User: The target is a bacterial HTH arsR-type domain-containing protein, possibly just one domain of it, and the binder is a nanobody.

Target sequence: MDVDLDQVLRALSHPDRRRFVLACRDNPRAAGELAELSSLSVATVSEHLKVLRTSGLLVLDKQGRNWFYRTDPAVLSATLKQLRTLL

Starting nanobody: QWQLVESGGGLVQAGGSLRLSCTASGFTVSTYAIGWYRQTAGNEREWVAWIFTNGSTYYADSVKGRFTISRDNAKNTVYLQMNSLKPEDTAVYYCAAADQGASEFEQKFYWGQGTPVTVSS

Predicted structure:
Amino acid sequence: MDVDLDQVLRALSHPDRRRFVLACRDNPRAAGELAELSSLSVATVSEHLKVLRTSGLLVLDKQGRNWFYRTDPAVLSATLKQLRTLL
Amino acid sequence: QWQLVESGGGLVQAGGSLRLSCTASGFTVSTYAIGWYRQTAGNEREWVAWIFTNGSTYYADSVKGRFTISRDNAKNTVYLQMNSLKPEDTAVYYCAAADQGASEFEQKFYWGQGTPVTVSS
Repeated sequence: MDVDLDQVLRALSHPDRRRFVLACRDNPRAAGELAELSSLSVATVSEHLKVLRTSGLLVLDKQGRNWFYRTDPAVLSATLKQLRTLL
Repeated sequence: QWQLVESGGGLVQAGGSLRLSCTASGFTVSTYAIGWYRQTAGNEREWVAWIFTNGSTYYADSVKGRFTISRDNAKNTVYLQMNSLKPEDTAVYYCAAADQGASEFEQKFYWGQGTPVTVSS
């Protein structure tokens, strides 16, 4: 699996985005839950979710009218693998 | 109008099994994300499992491999099969239906009344 390393590293460079990745690891979560968890504005959460989705770290899972975000562990794994090549 | 009714809770010894049922009326379970939560006294409700409209299932780390969520559309019912029960699983179990409101930031939950489960050592 190939990931866009620059996009993933950019996405992970913000502490709130790292918090969202962790929060969605096991429990798929709606954007409203993430806003509540972080105390960030809707606009800021929407911007973070866009960055995370573009990087592939979060997958948007549309279940009828419900939109859930979940972390893709394969993207994290691939990122670690690519970073290891710098050793 | 919209109603969720849990059943199947009770007292069971550690290592035992229980099957919880969540029957819906006023809406069709297959068109919503349906989940199970649990709550002990003085604590927040803890997420246990989801079954999504496409049939995908998700589990909390603490129950993976022991609990199975499933759906019977003909009976409009969602089940939680709980195996290898531990005293730590003692809680009131709630069924929830998740519906997104006017935007993705306005999710609503519809809750049942809960069914108590006690796991003795």

How does this design sit on the target?

Expert: With each chain numbered sequentially, not by an antibody scheme, the nanobody's CDR2 loop covers target Pro28, Gln63 and Phe68. CDR3 runs from target Arg65, Asn66 and Trp67 to a helical patch around Ala31 and Val42, while the framework meets the target loop at Asp26 and Asn27. All structures and binding effects here are computed and would need experiments to confirm them.

Each step alters the template, meaning the best design so far, and only replacements that improve predicted binding are carried forward.

User: Binder Phe52 rests against target Pro28, Gln63 and Phe68. Would Phe52 to Tyr make a stronger or a weaker candidate for binding?

Expert: Far weaker, by prediction. The variant has no reliable pose, so its contacts are unknown. Tyrosine adds only a hydroxyl, which suggests this spot has little room for an extra polar group.

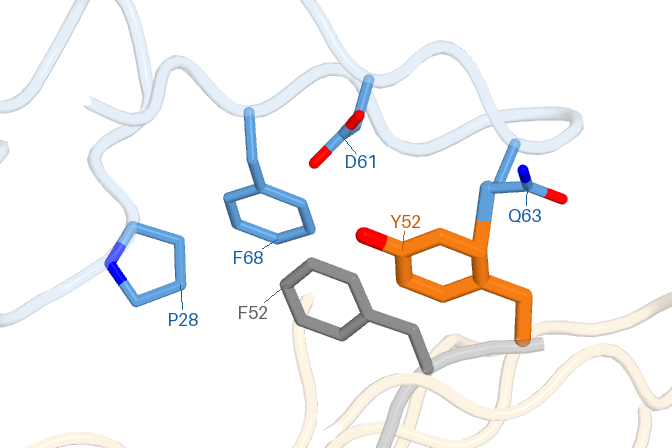
Phe52 to Tyr, with the old side chain in gray, the new one in orange and target Pro28, Asp61, Gln63 and Phe68 in blue. Throughout, dashed lines are the polar contacts of just the one model drawn; the text goes by what most predictions agree on, which may be fewer bonds.

User: Binder Tyr58 lies against target Pro28 and Arg70. How does Tyr58 to Val look for binding?

Expert: Poor; predicted binding deteriorates sharply, and no dependable pose emerges. A short, branched valine probably cannot span the distance to those residues.

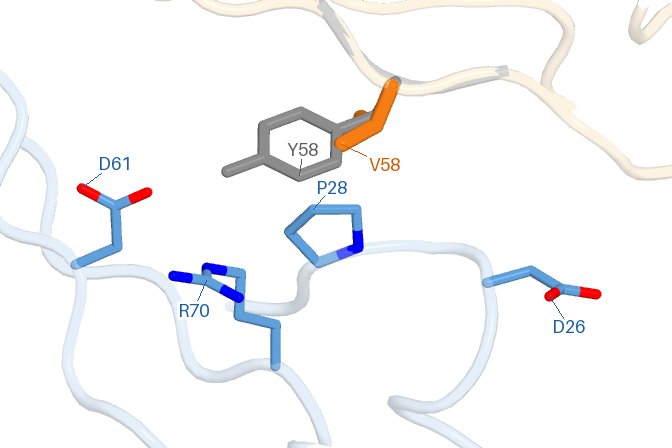
Tyr58 to Val, overlaid on the earlier design's pose, with target Asp26, Pro28, Asp61 and Arg70.

User: Binder Phe105 sits among target Ala31, Ala35, Val42, Val45 and Ser46. Claim: Phe105 to Ser binds better than the template. Agree or disagree?

Expert: Disagree; it is expected to bind far worse. Its placement is uncertain, but a small polar serine would presumably leave this mostly hydrophobic patch unfilled.

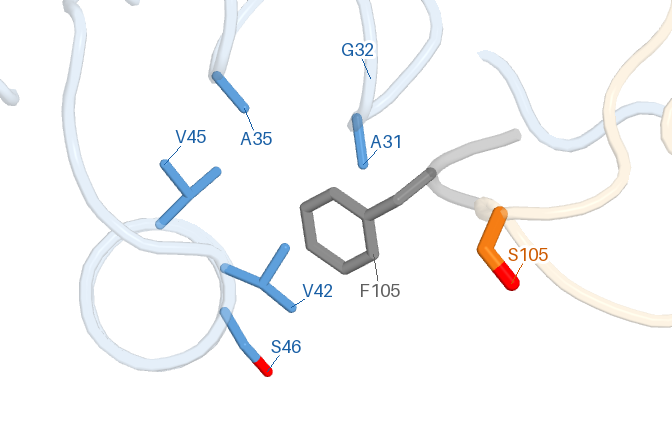
Phe105 to Ser, overlaid on the earlier design's pose, with target Ala31, Gly32, Ala35, Val42, Val45 and Ser46.

User: Binder Glu104 touches target Ala31 and Trp67, hydrogen-bonds to Tyr69 and pairs backbone to backbone with Gly32. Would Glu104 to Trp be stronger or weaker?

Expert: Much weaker, the prediction suggests, with no trustworthy pose. The bulky indole may not fit where glutamate makes its hydrogen bonds.

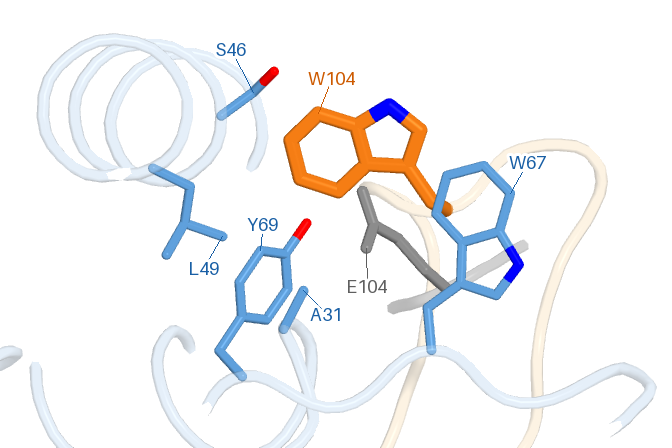
Glu104 to Trp, with target Ala31, Ser46, Leu49, Trp67 and Tyr69.

User: Binder Trp50 hydrogen-bonds to target Asn27. How does Trp50 to Val look?

Expert: Poor; computed binding falls steeply, and the nanobody cannot be placed with confidence. Valine lacks both the indole's hydrogen-bond donor and its bulk, and either loss could matter.

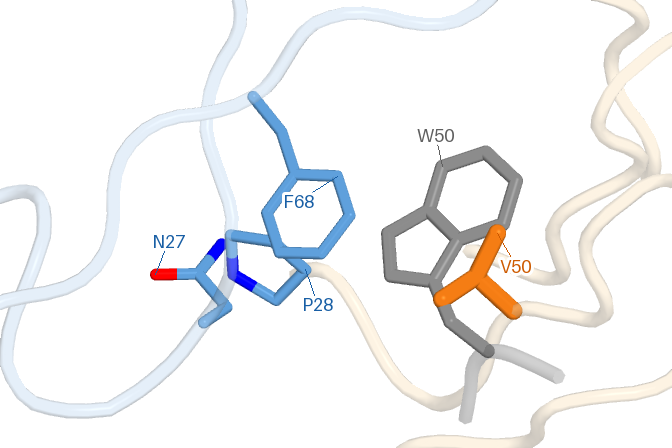
Trp50 to Val, with target Asn27, Pro28 and Phe68.

User: Binder Asn54 hydrogen-bonds to target Gln63 through both backbone and side chain. Claim: Asn54 to Ser is a better binder than the template. Agree or disagree?

Expert: Agree, it is predicted to bind better, and it becomes the template. Serine keeps both bonds, and elsewhere binder Gln100 gains contact with target Asn66. The local contacts do not explain the gain, though a smaller side chain may make the same bonds with less strain.

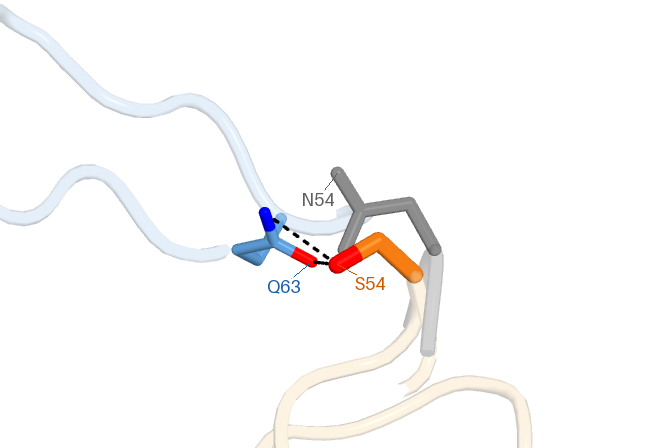
Asn54 to Ser, with target Gln63.

User: Binder Phe52 has its ring against target Pro28, Gln63 and Phe68. Would Phe52 to Leu be a stronger or a weaker candidate?

Expert: Weaker, as modelled. Leucine still touches Gln63 and Phe68 but loses Pro28, although the backbone of binder Ala33 gains a hydrogen bond to target Asn66. Taken with the tyrosine result, this suggests the site prefers a flat, wholly nonpolar ring.

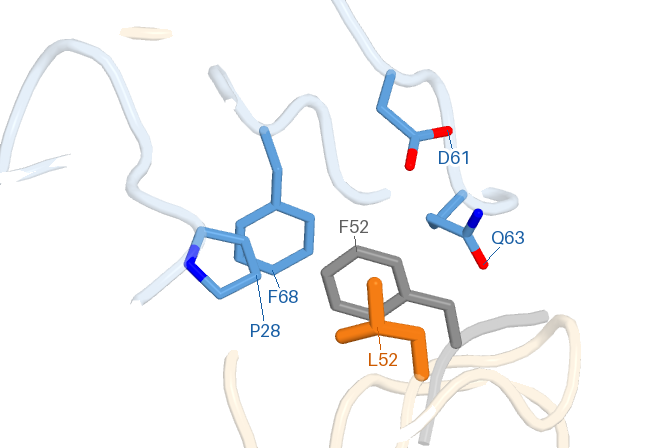
Phe52 to Leu, with target Pro28, Asp61, Gln63 and Phe68.

User: Binder Ala98 hydrogen-bonds through its backbone to target Asn66. How does Ala98 to Met look for binding?

Expert: Promising: predicted binding improves greatly, so the template now carries Met98 alongside Ser54. Methionine keeps the backbone bond and reaches target Phe68. Binder Gln107 also gains contact with target Gly32, and binder Phe109 with target Glu33. The long, flexible side chain probably fills hydrophobic space that alanine leaves open.

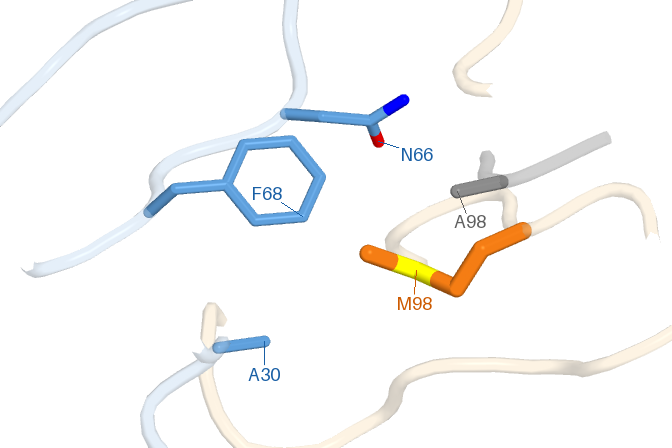
Ala98 to Met, with target Ala30, Asn66 and Phe68.

User: In this template, binder Glu104 touches target Ala31 and Tyr69 and hydrogen-bonds to Tyr69 and Gly32. Claim: Glu104 to Leu binds better. Agree or disagree?

Expert: Disagree; it is computed to bind far worse. Leucine touches only target Trp67, and both hydrogen bonds disappear, as does the salt bridge from binder Lys64 to target Asp26. Binder Met98 and Gln107 gain contact with target Ala30, but packing apparently cannot replace the polar anchoring.

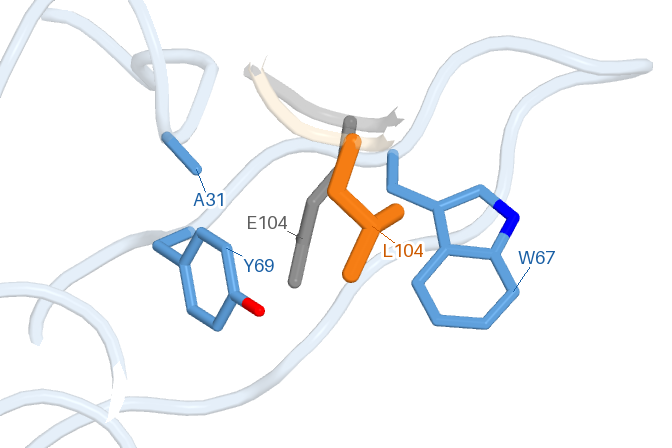
Glu104 to Leu, with target Ala31, Trp67 and Tyr69.

User: Given those same bonds to target Gly32 and Tyr69, would binder Glu104 to Asp be stronger or weaker?

Expert: Far weaker in the prediction. Aspartate keeps the Tyr69 bond and touches target Ala31 and Trp67, but the backbone pairing with Gly32 is gone. Binder Gln100 also loses its bond to the backbone of target Arg65, and binder Phe105 loses target Ala35. The charge is unchanged, so length seems to matter: a shorter side chain may pull CDR3 out of position.

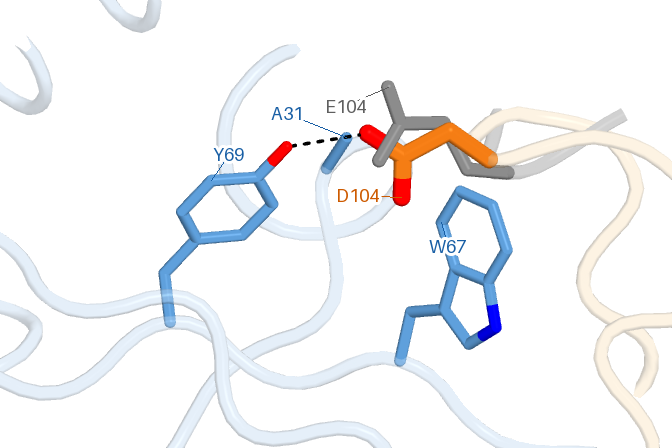
Glu104 to Asp, with target Ala31, Trp67 and Tyr69.

User: Binder Ser54 makes backbone and side-chain hydrogen bonds to target Gln63. How does Ser54 to His look?

Expert: Poor; modelled binding deteriorates. Histidine keeps both bonds and even adds packing against Gln63, so the contacts do not account for the loss. The position may simply favor a small residue.

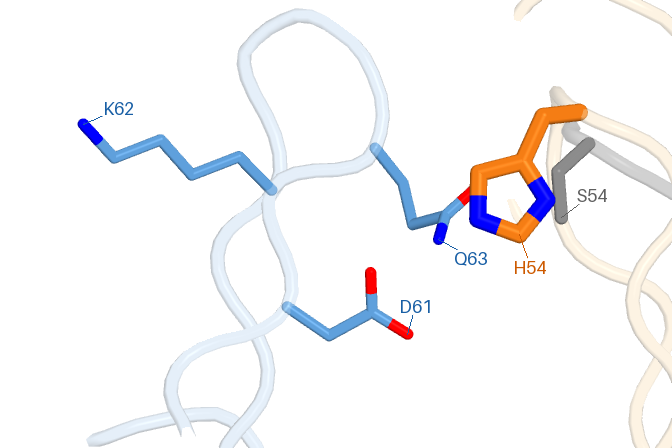
Ser54 to His, with target Asp61, Lys62 and Gln63.

User: Binder Phe105 now contacts target Ala31, Gly32, Ala35, Val42, Val45 and Ser46. Claim: Phe105 to Ala beats the template. Agree or disagree?

Expert: Disagree; its predicted binding is far worse. Alanine touches only target Ala43, and the nanobody shifts. Binder Trp47, Trp50 and Phe52 lose their respective contacts with target Asp26, Asn27 and Pro28, while binder Tyr37 finds target Glu33 and Trp50 meets target Phe68. As with serine, removing the ring seems to cost an anchor for the whole pose.

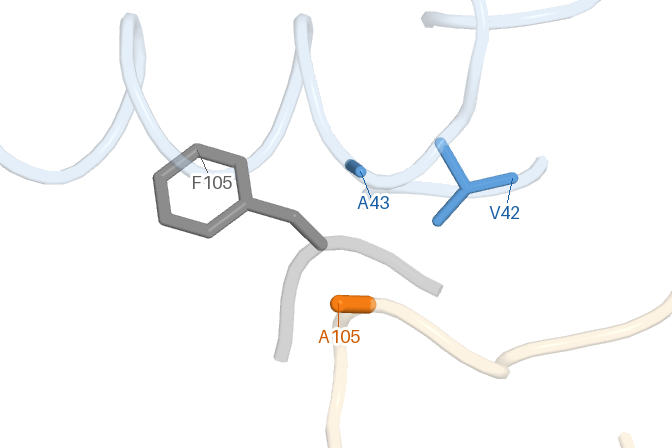
Phe105 to Ala, with the old binder overlaid on the new pose and target Val42 and Ala43 drawn.

User: Binder Asp99 forms a salt bridge with target Arg65. Would Asp99 to Arg be a stronger or a weaker candidate?

Expert: It is expected to be much weaker. The new arginine lies against Arg65, putting like charges together, and trading attraction for repulsion is the likely cause. Binder Tyr32 also loses its hydrogen bond to Arg65, and binder Phe109 leaves target Glu33, although binder Gln107 gains a bond to that glutamate's backbone.

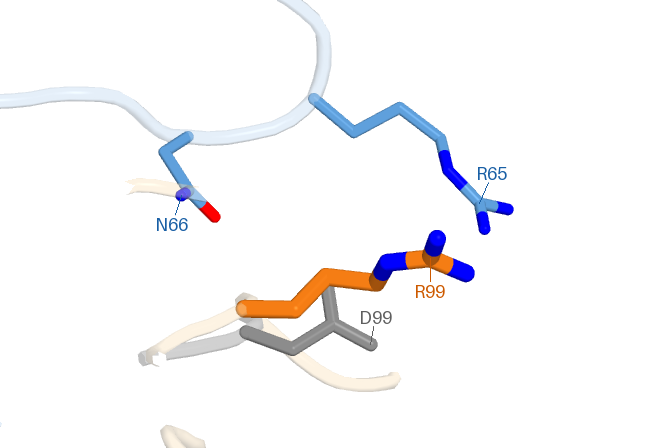
Asp99 to Arg, with target Arg65 and Asn66.

User: Binder Ser54 engages target Gln63 with its hydroxyl and its backbone. How does Ser54 to Met look for binding?

Expert: Poor; computed binding declines. Only the backbone bond survives. Together with asparagine and histidine, this points to a preference for a side chain that is both small and able to hydrogen-bond.

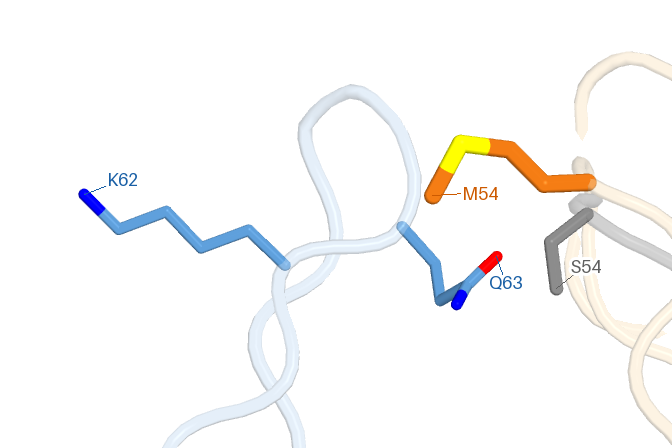
Ser54 to Met, with target Lys62 and Gln63.

User: Binder Met98 leans on target Phe68 and bonds through its backbone to Asn66. Claim: Met98 to Val is a better binder than the template. Agree or disagree?

Expert: Disagree; it is predicted to bind far worse. The backbone bond remains, but the Phe68 contact is lost. Valine is hydrophobic, yet like alanine it appears too short to reach the ring.

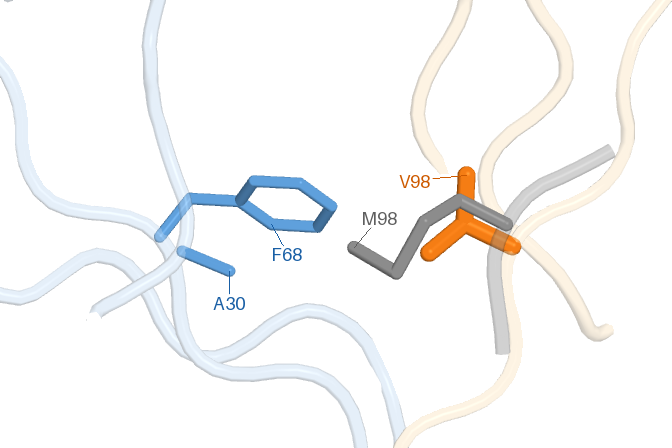
Met98 to Val, with target Ala30 and Phe68.

User: Binder Tyr58 touches target Pro28 and Arg70 and, in this template, hydrogen-bonds to Arg70. Would Tyr58 to Gln be stronger or weaker?

Expert: Weaker, by prediction. Glutamine hydrogen-bonds to target Asp61 and Arg70 but gives up the ring's packing. Binder Glu44 gains a salt bridge to target Arg29, and the backbones of binder Arg45 and Trp47 bond to target Asn27. Meanwhile, binder Tyr32, Ala33 and Trp47 lose their respective contacts with target Arg65, Phe68 and Asp26. Polar bonds, which valine's side chain cannot offer, may partly compensate for the missing ring.

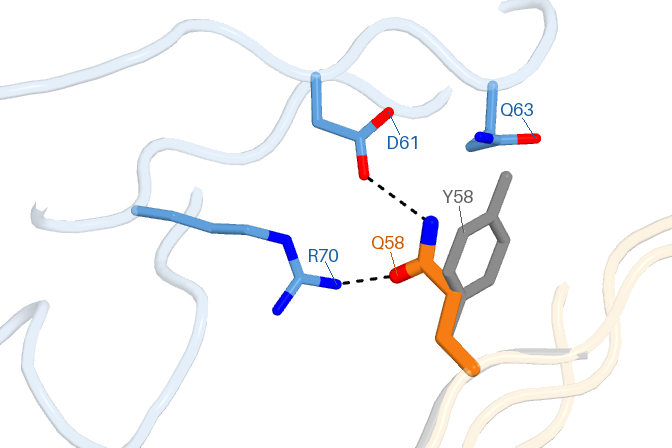
Tyr58 to Gln, with the old binder overlaid on the new pose and target Asp61, Gln63 and Arg70 drawn.

User: Which design ranks highest across these steps?

Expert: The one combining Asn54 to Ser with Ala98 to Met. It is predicted to bind far better than the starting design, and its interface is modelled with confidence.

Its sequence: QWQLVESGGGLVQAGGSLRLSCTASGFTVSTYAIGWYRQTAGNEREWVAWIFTSGSTYYADSVKGRFTISRDNAKNTVYLQMNSLKPEDTAVYYCAAMDQGASEFEQKFYWGQGTPVTVSS

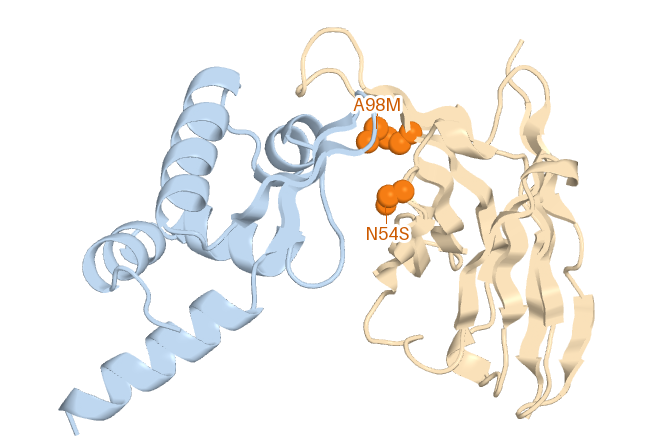
The whole final complex, with the target in pale blue, the binder in pale orange and the changed side chains, Ser54 and Met98, as orange spheres.

User: What does this target want from a binder?

Expert: The predictions favor aromatic anchors on the binder: Phe105 in the target's hydrophobic helical patch, Phe52 against Pro28 and Phe68, Tyr58 across Pro28 and Arg70, and Trp50 bonding to Asn27. At binder position 98, they favor a hydrophobic side chain long enough to reach target Phe68, as methionine does.

Among the binder's polar positions, they favor a small hydrogen-bonding serine at 54 beside target Gln63, a negative charge at 99 facing target Arg65, and glutamate at 104, whose length seems to let it bond to target Tyr69 while its backbone pairs with Gly32.

They argue against shrinking the aromatic anchors, adding a hydroxyl at 52, enlarging 54, shortening 98, putting a positive charge at 99, or making 104 shorter or hydrophobic.